Researcher: An exposed strand edge offers backbone hydrogen bonds to almost any partner, so how does a binder recognize one flanked by both greasy and charged side chains? The target is the Calx-beta domain of human adhesion G-protein coupled receptor V1.

Target sequence: QLIIIANDDAFGTLQLSAPIVRVAENHVGPIINVTRTGGAFADVSVKFKAVPITAIAGEDYSIASSDVVLLEGETSKAVPIYVINDIYPELEESFLVQLM

Starting nanobody: QVQLQESGGGLVQAGGSLRLSCAASRSFGSDDEVNWYRQPPGMQRELVATITGGGSTDYADSVKGRFTISRDRARNTVYLQMNSLKPEDTGVYYCNAWVPTEYPYVKLGYWGQGTQVTVSS

Predicted complex (target, then binder):
């Protein structure tokens, strides 16, 4: 999903950094970014949501904030979703990230 | 595109008062959020006060009871009334505004250039 901020200034276009990301359940750090292309004027804040498919929020992943903030000049920012390492690593689990 | 201009800073003795103004080039809308930040010498910028579009206010613990944020919609201006000033309140004070876009969940953030406040003991 593309979010296009159209006006006279070059605010840019916001999108997720990849359509699909696979990470190990013991992965540390960010798993996906919001990227800003075509301009970086002004700070921008965008809300996102995580939609569970087989993964469970609070058990398999956690969300530190519902917003991603890119400062003026920033072209990439981590979505604040983090994998929770569980004790039963046999199952592949998934969820969807959407920019709202 | 919103331009923000702070004013009202200066040198004041401890215990004194100043009123900072943040004038906007366009009307602050009912959904705009306006913040005052300050940057003490050699430190990172910190949030001081917030006023939401609905009029709710919030303050950093260090300024509660001494500072008041308010809005004059007719003049497109947000004020920070600073009373009982202390030397630790010294710093550059910045106005920051978050303005909605045509996308309901996307906001743009704008900053002013800052105004110096110096509180002498």
């Amino acid at each position: 999903q593309l979010i296009i901020i159209a006006n006279d200034d070059a605010f840019g276009t916001l999108q997720l950094s990849a359509p699909i990301v696979r990470v190990a359940e013991n992965h540390v750090g960010p798993i996906i970014n919001v990227t800003r292309t075509g301009g970086a004027f002004a700070d921008v804040s965008v809300k996102f949501k995580a939609v569970p498919i087989t993964a469970i929020a609070g058990e398999d992943y956690s969300i530190a904030s519902s917003d991603v903030v890119l400062l003026e000049g920033e072209t990439s920012k981590a979505v604040p979703i983090y994998v929770i390492n569980d004790i039963y690593p046999e199952l592949e689990e998934s969820f969807l990230v959407q920019l709202m | 595109q919103v331009q923000l201009q702070e004013s009202g800073g200066g040198l004041v003795q401890a215990g004194g008062s100043l009123r900072l103004s943040c004038a906007a080039s366009r009307s602050f809308g009912s959904d705009d959020e306006v913040n005052w930040y300050r940057q003490p010498p050699g430190m990172q910028r910190e949030l001081v006060a917030t006023i939401t579009g609905g009029g709710s206010t919030d303050y950093a613990d260090s300024v509660k009871g001494r500072f008041t944020i308010s809005r004059d919609r007719a003049r497109n201006t947000v004020y920070l009334q600073m009373n009982s000033l202390k030397p630790e309140d010294t710093g550059v004070y910045y106005c920051n505004a978050w303005v909605p876009t045509e996308y309901p969940y996307v906001k743009l953030g704008y900053w002013g250039q800052g105004t110096q406040v110096t509180v002498s003991s």

Modeller: The complexes are computer models, so every structure and outcome here is predicted rather than measured. Numbering is sequential along each chain, and all mutations are in the binder. Its CDR3 loop lies along the target strand, with Tyr105, Lys107 and Gly109 pairing backbone to backbone with target Lys47, Ser45 and Asp43, respectively.

Researcher: Take T101S/Y103I/L108Y/G109V. Besides that Gly109 pairing, Tyr103 touches target Ile3 and Ile4, and Leu108 rests on target Ile5, Phe11 and Val44. Thr101 has no steady partner.

Modeller: That is a large predicted loss. No reliable binding pose emerges, and the blame cannot be assigned to any single mutation.

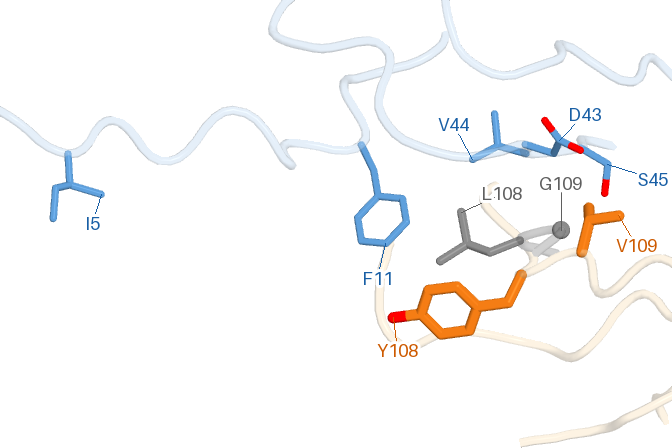
L108Y and G109V near target Ile5, Phe11, Asp43 and Val44, with old side chains gray, new ones orange and target residues blue. Here and below, any dashes link polar atoms that lie close in one sampled model; the discussion ignores those that don't recur across predictions.

Researcher: What about K107R alone? Lys107 meets target Ser45 through its backbone.

Modeller: The calculation disfavors it, and the binder's placement becomes uncertain. Arginine keeps the charge and could make the same backbone bond, so the contacts offer no explanation.

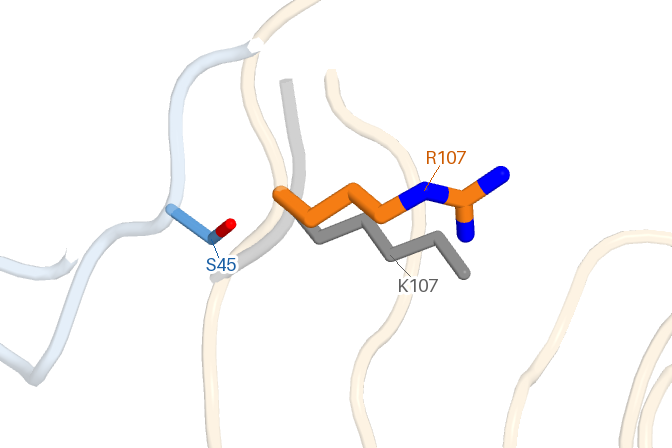
K107R beside target Ser45.

Researcher: And Y105I? Tyr105 pairs with target Lys47 and lies against that side chain and target Met100.

Modeller: Predicted affinity is much lower, with no dependable pose. A flat ring probably covers those long, flexible side chains better than branched isoleucine can.

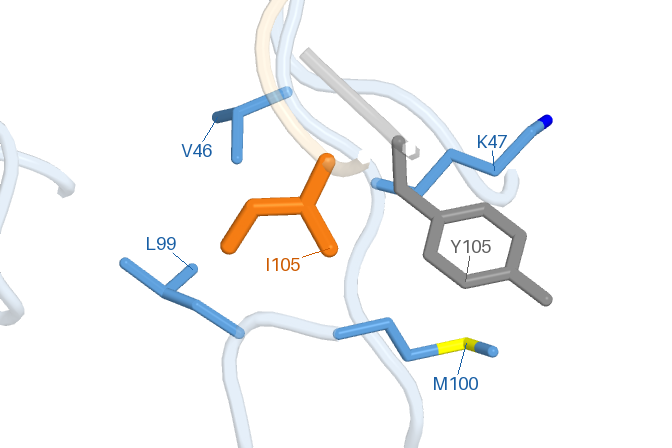
Y105I near target Lys47 and Met100.

Researcher: Consider E102N/Y103L/L108F/G109V. Glu102 grazes target Ile4, Tyr103 contacts target Ile3 and Ile4, Leu108 sits on the Phe11 patch, and Gly109 pairs with target Asp43.

Modeller: By the model, this design is far less likely to bind, and it finds no convincing position. Like the first design, it puts a ring at 108 and valine at 109, but neither is isolated.

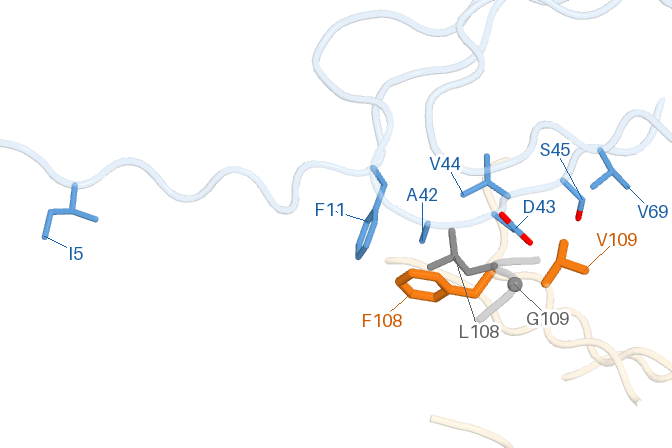
L108F and G109V near target Ile5, Phe11, Asp43 and Val44.

Researcher: What does G109R do? Glycine offers target Asp43 only its backbone.

Modeller: It brings a predicted gain and becomes the current lead. Arg109 keeps the backbone bond, packs against Asp43 and forms a salt bridge with it, the likely source of the benefit. Binder Trp98 leaves Asp43, while binder Thr101 and Val106 pick up target Phe11.

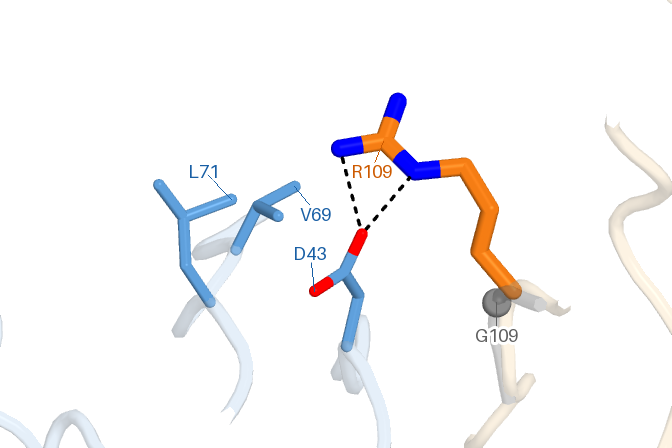
G109R with target Asp43, Val69 and Leu71.

Researcher: On that lead, Tyr103 rests against target Phe11. How does Y103R fare?

Modeller: The calculation favors it, so the current lead now carries both new arginines. Arg103 only brushes target Leu14, Val46, Leu99 and Met100, and such light contacts do not readily account for the improvement.

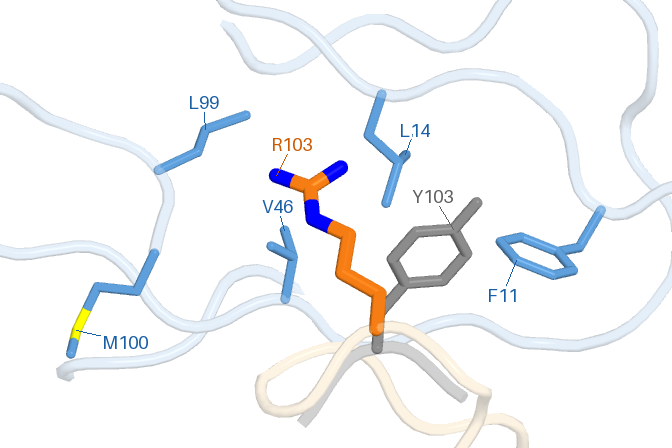
Y103R among target Phe11, Leu14, Val46, Leu99 and Met100.

Researcher: And Y110P, where the tyrosine lies on target Phe41?

Modeller: It is predicted to be very harmful. Pro110 gives up Phe41 and just grazes target Ala42. Losing the ring contact probably matters, and proline may also strain the backbone beside the paired strand.

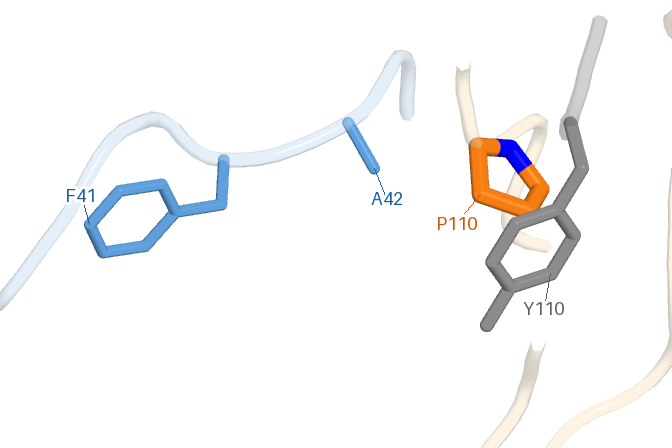
Y110P near target Phe41 and Ala42.

Researcher: Y105F removes the hydroxyl from the ring lying on target Lys47 and Met100. What follows?

Modeller: Predicted affinity is essentially unchanged, and the lead keeps tyrosine. Phe105 preserves the packing and the backbone bond, suggesting that the hydroxyl is dispensable.

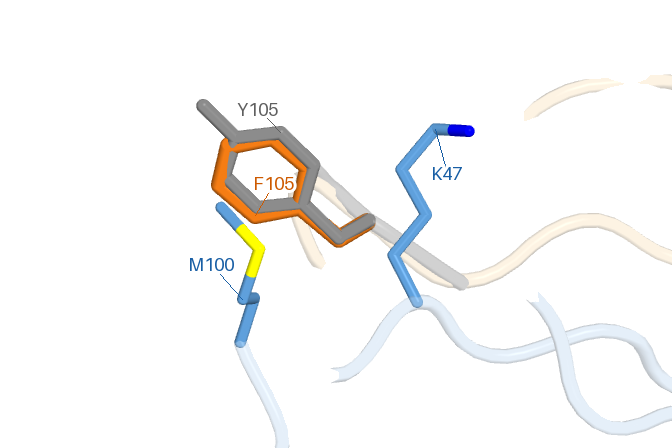
Y105F against target Lys47 and Met100.

Researcher: Take R103S/Y105T/L108N/R109I. Arg103 has its light contacts, Tyr105 covers target Lys47 and Met100, Leu108 touches target Phe11 and Val44, and Arg109 bridges to target Asp43.

Modeller: The predicted loss is large, and no trustworthy pose remains. The ring, the hydrophobic leucine and the salt bridge disappear together, so their costs cannot be separated.

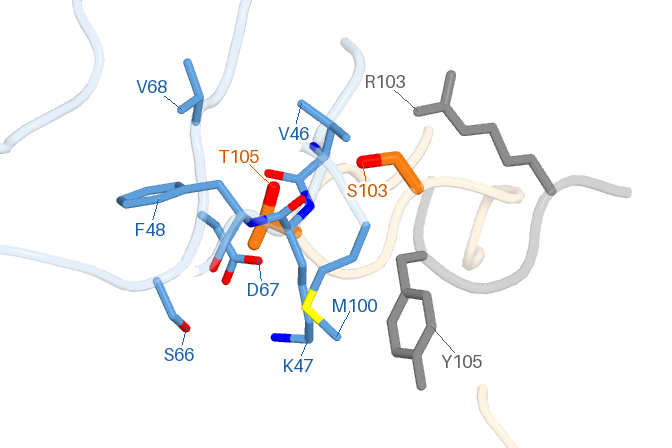
Y105T and R103S, laid onto the earlier design's pose, near target Val46, Lys47, Phe48 and Met100.

Researcher: What about Y105D, placing an acid where the ring meets target Lys47 and Met100?

Modeller: Predicted affinity is lower. Asp105 retains the backbone bond and Met100 contact, but stops packing on Lys47 and forms no salt bridge. Binder Arg103 gains a hydrogen bond to target Leu14's backbone. Covering the lysine seems more useful than offering it an opposite charge.

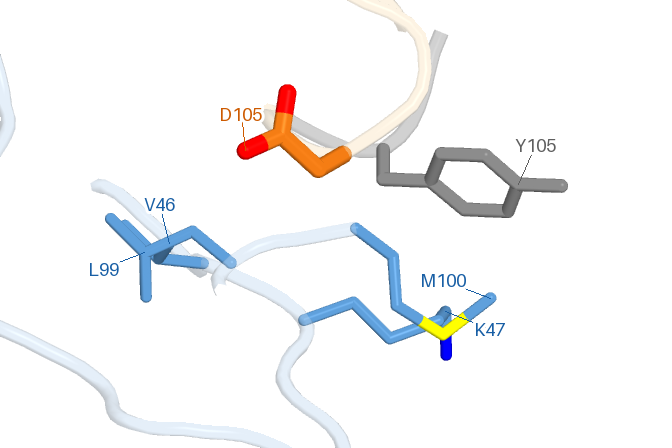
Y105D near target Lys47 and Met100.

Researcher: Consider Y105H/V106A/L108D/R109L. Val106 packs against target Leu14 and Val46, while the others hold the Lys47, Phe11 and Asp43 contacts just described.

Modeller: This is strongly disfavored by the calculation, which cannot place the binder confidently. Reduced hydrophobic packing and the missing positive charge could both contribute.

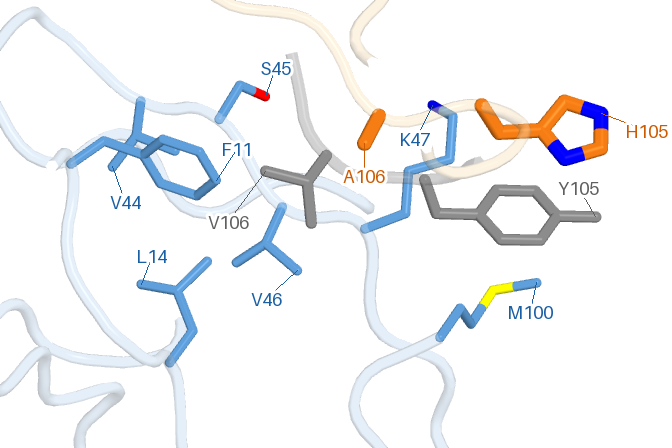
Y105H and V106A, laid onto the earlier design's pose, near target Leu14, Val46, Lys47 and Met100.

Researcher: And L108K by itself, replacing the leucine on target Phe11 and Val44?

Modeller: The model makes binding much less likely. Lys108 trades both partners for target Ala42, and binder Tyr110 loses target Phe41. A charged tip is probably a poor match for this nonpolar patch.

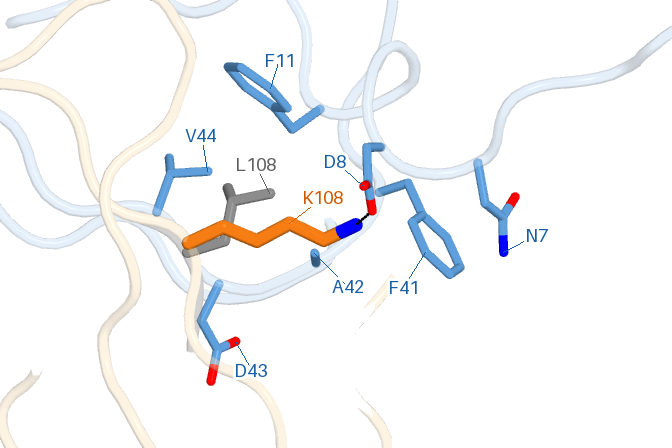
L108K near target Phe11, Phe41, Ala42 and Val44.

Researcher: V106N puts an amide where valine touches target Leu14 and Val46. How does it do?

Modeller: It causes a large predicted loss. Asn106 merely skims target Ser45 and Val46, while binder Thr101 and Tyr110 lose target Phe11 and Phe41, respectively. The amide likely sheds water without finding hydrogen bonds to compensate.

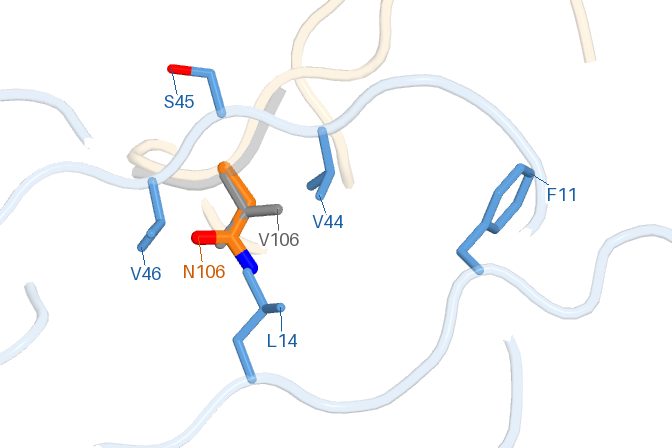
V106N near target Leu14, Ser45 and Val46.

Researcher: What happens with R109L alone, at the salt bridge to target Asp43?

Modeller: Predicted affinity falls sharply, and there is no credible pose. Leucine cannot pair with the acid and may shield it from water.

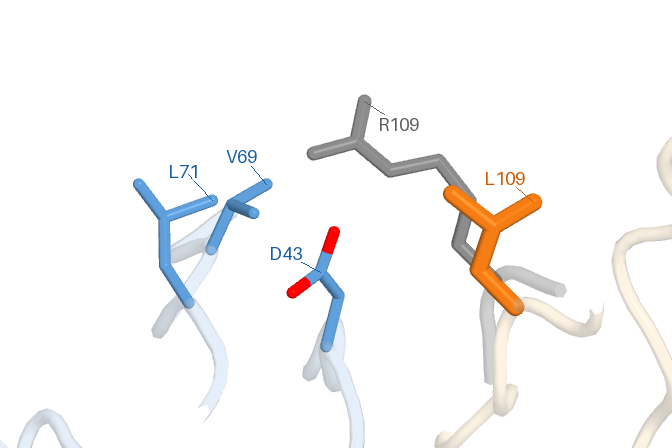
R109L with target Asp43, Val69 and Leu71.

Researcher: D31N/V99I/R103Y/R109G restores two starting residues, removing Arg103's light contacts and Arg109's salt bridge. Asp31, in CDR1, and Val99 have no steady target partners.

Modeller: The combination is predicted to be very harmful. Asn31 and Ile99 still make no lasting contact, Tyr103 returns to target Ile3 and Ile4, and Gly109 keeps only its backbone bond. Binder Thr101, Val106 and Tyr110 also lose packing. Undoing both earlier gains is the likeliest cause.

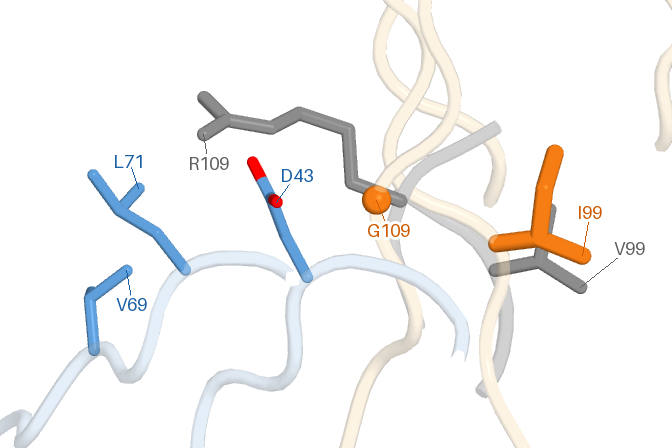
R109G and V99I, with target Asp43, Val69 and Leu71.

Researcher: How about R109Q, a neutral polar replacement for the arginine bridging to target Asp43?

Modeller: The calculation strongly disfavors it. Gln109 keeps the backbone pairing and packing and adds a hydrogen bond to Asp43. However, binder Trp111 loses its own bond to that acid, and binder Trp98 leaves target Val44. A neutral donor apparently cannot replace the charge.

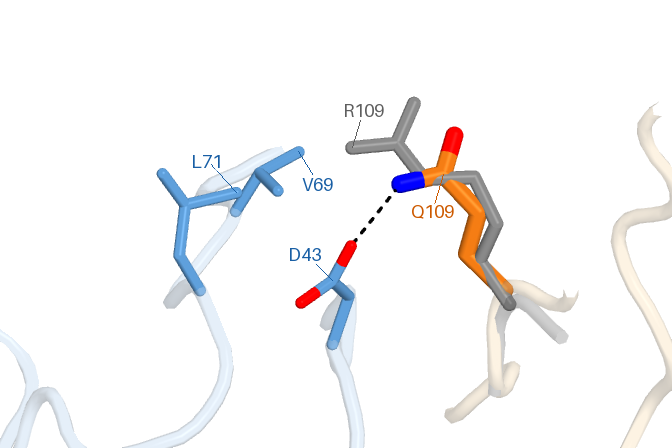
R109Q with target Asp43, Val69 and Leu71.

Researcher: And R109A, trimming that same partner of Asp43 to a methyl group?

Modeller: That is a predicted loss, though milder than with glutamine or leucine. Ala109 still pairs with and touches Asp43, but the salt bridge goes, along with binder Trp111's bond and Tyr110's packing. Without the charge, a small side chain may simply interfere less.

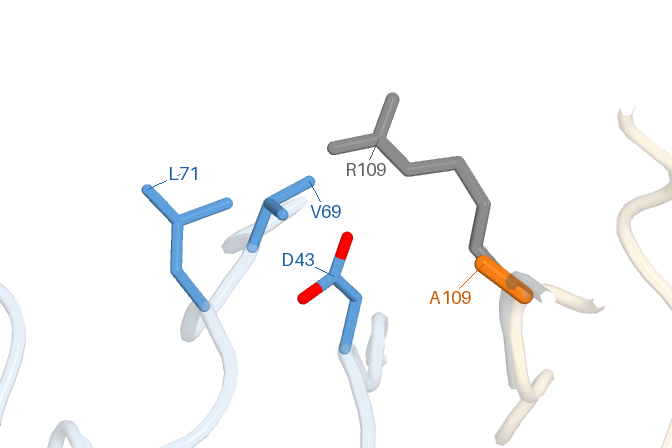
R109A with target Asp43, Val69 and Leu71.

Researcher: Take Y105F/V106T/K107R/Y110F. On the target, Tyr105 covers Lys47 and Met100, Val106 touches Leu14 and Val46, Lys107 pairs with Ser45, and Tyr110 rests on Phe41.

Modeller: Predicted affinity is higher, making this the current lead. Phe105 and Arg107 keep their predecessors' contacts, Thr106 lightly touches target Phe11, Leu14 and Val44 through Val46, and Phe110 reaches target Ala42 as well as Phe41. Binder Trp98 loses target Val44. No single mutation earns the credit: Y105F alone was neutral, and K107R was disfavored in the starting design.

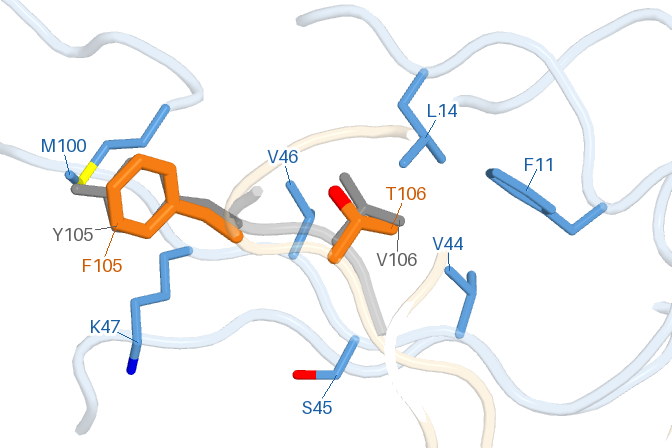
Y105F and V106T near target Phe11, Leu14, Val46, Lys47 and Met100.

Researcher: What about T106A, given threonine's light contacts around target Leu14 and Val46?

Modeller: By the model, binding becomes far less likely. Ala106 packs on Val46 alone, and binder Thr101 loses target Phe11. Valine and threonine both branch at the beta carbon, which favors an extended strand and may fill this space better than alanine or asparagine.

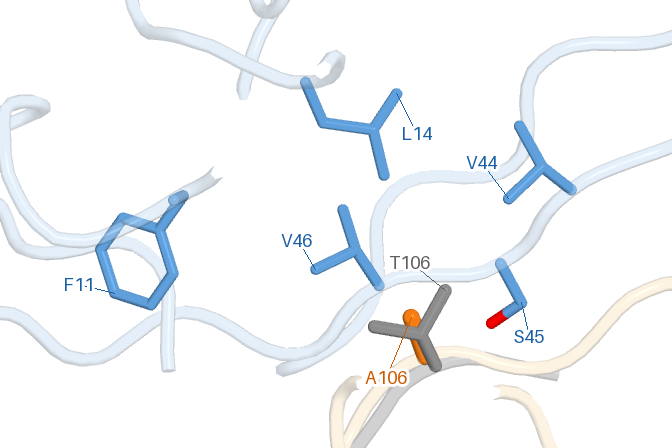
T106A near target Phe11, Leu14 and Val46.

Researcher: Which design is best overall?

Modeller: The one carrying Y103R/Y105F/V106T/K107R/G109R/Y110F. It is predicted to bind far better than the start, with a confidently modelled interface.

Its sequence: QVQLQESGGGLVQAGGSLRLSCAASRSFGSDDEVNWYRQPPGMQRELVATITGGGSTDYADSVKGRFTISRDRARNTVYLQMNSLKPEDTGVYYCNAWVPTERPFTRLRFWGQGTQVTVSS

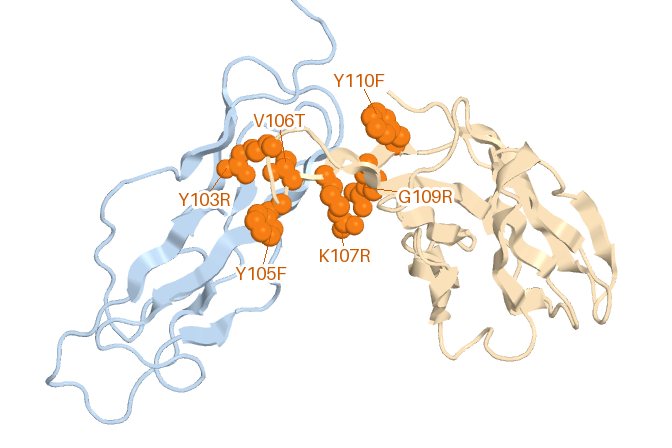
The final complex, with the target pale blue, the binder pale orange and side chains that differ from the start as orange spheres.

Researcher: So what does this target want from a binder?

Modeller: The predictions favor a CDR3 strand whose positions 105, 107 and 109 pair with the backbone of target Lys47, Ser45 and Asp43. They favor arginine at 109 for the salt bridge, with binder Trp111 also bonding to Asp43 and Trp98 packing on target Ser45 and Val69.

Around that strand, they favor an aromatic ring at 105 over target Lys47 and Met100, valine or threonine at 106, leucine at 108 against target Phe11 and Val44, and an aromatic ring at 110 on target Phe41. Arginine is preferred to tyrosine at 103, for unclear reasons, and ends up bonding to target Met100's backbone. Arginine at 107 appears to depend on context.

The calculations argue against isoleucine or aspartate at 105, alanine or asparagine at 106, lysine at 108, neutral residues at 109 and proline at 110. Backbone pairing survives in several disfavored designs, so the side chains must also suit the surface beside the strand.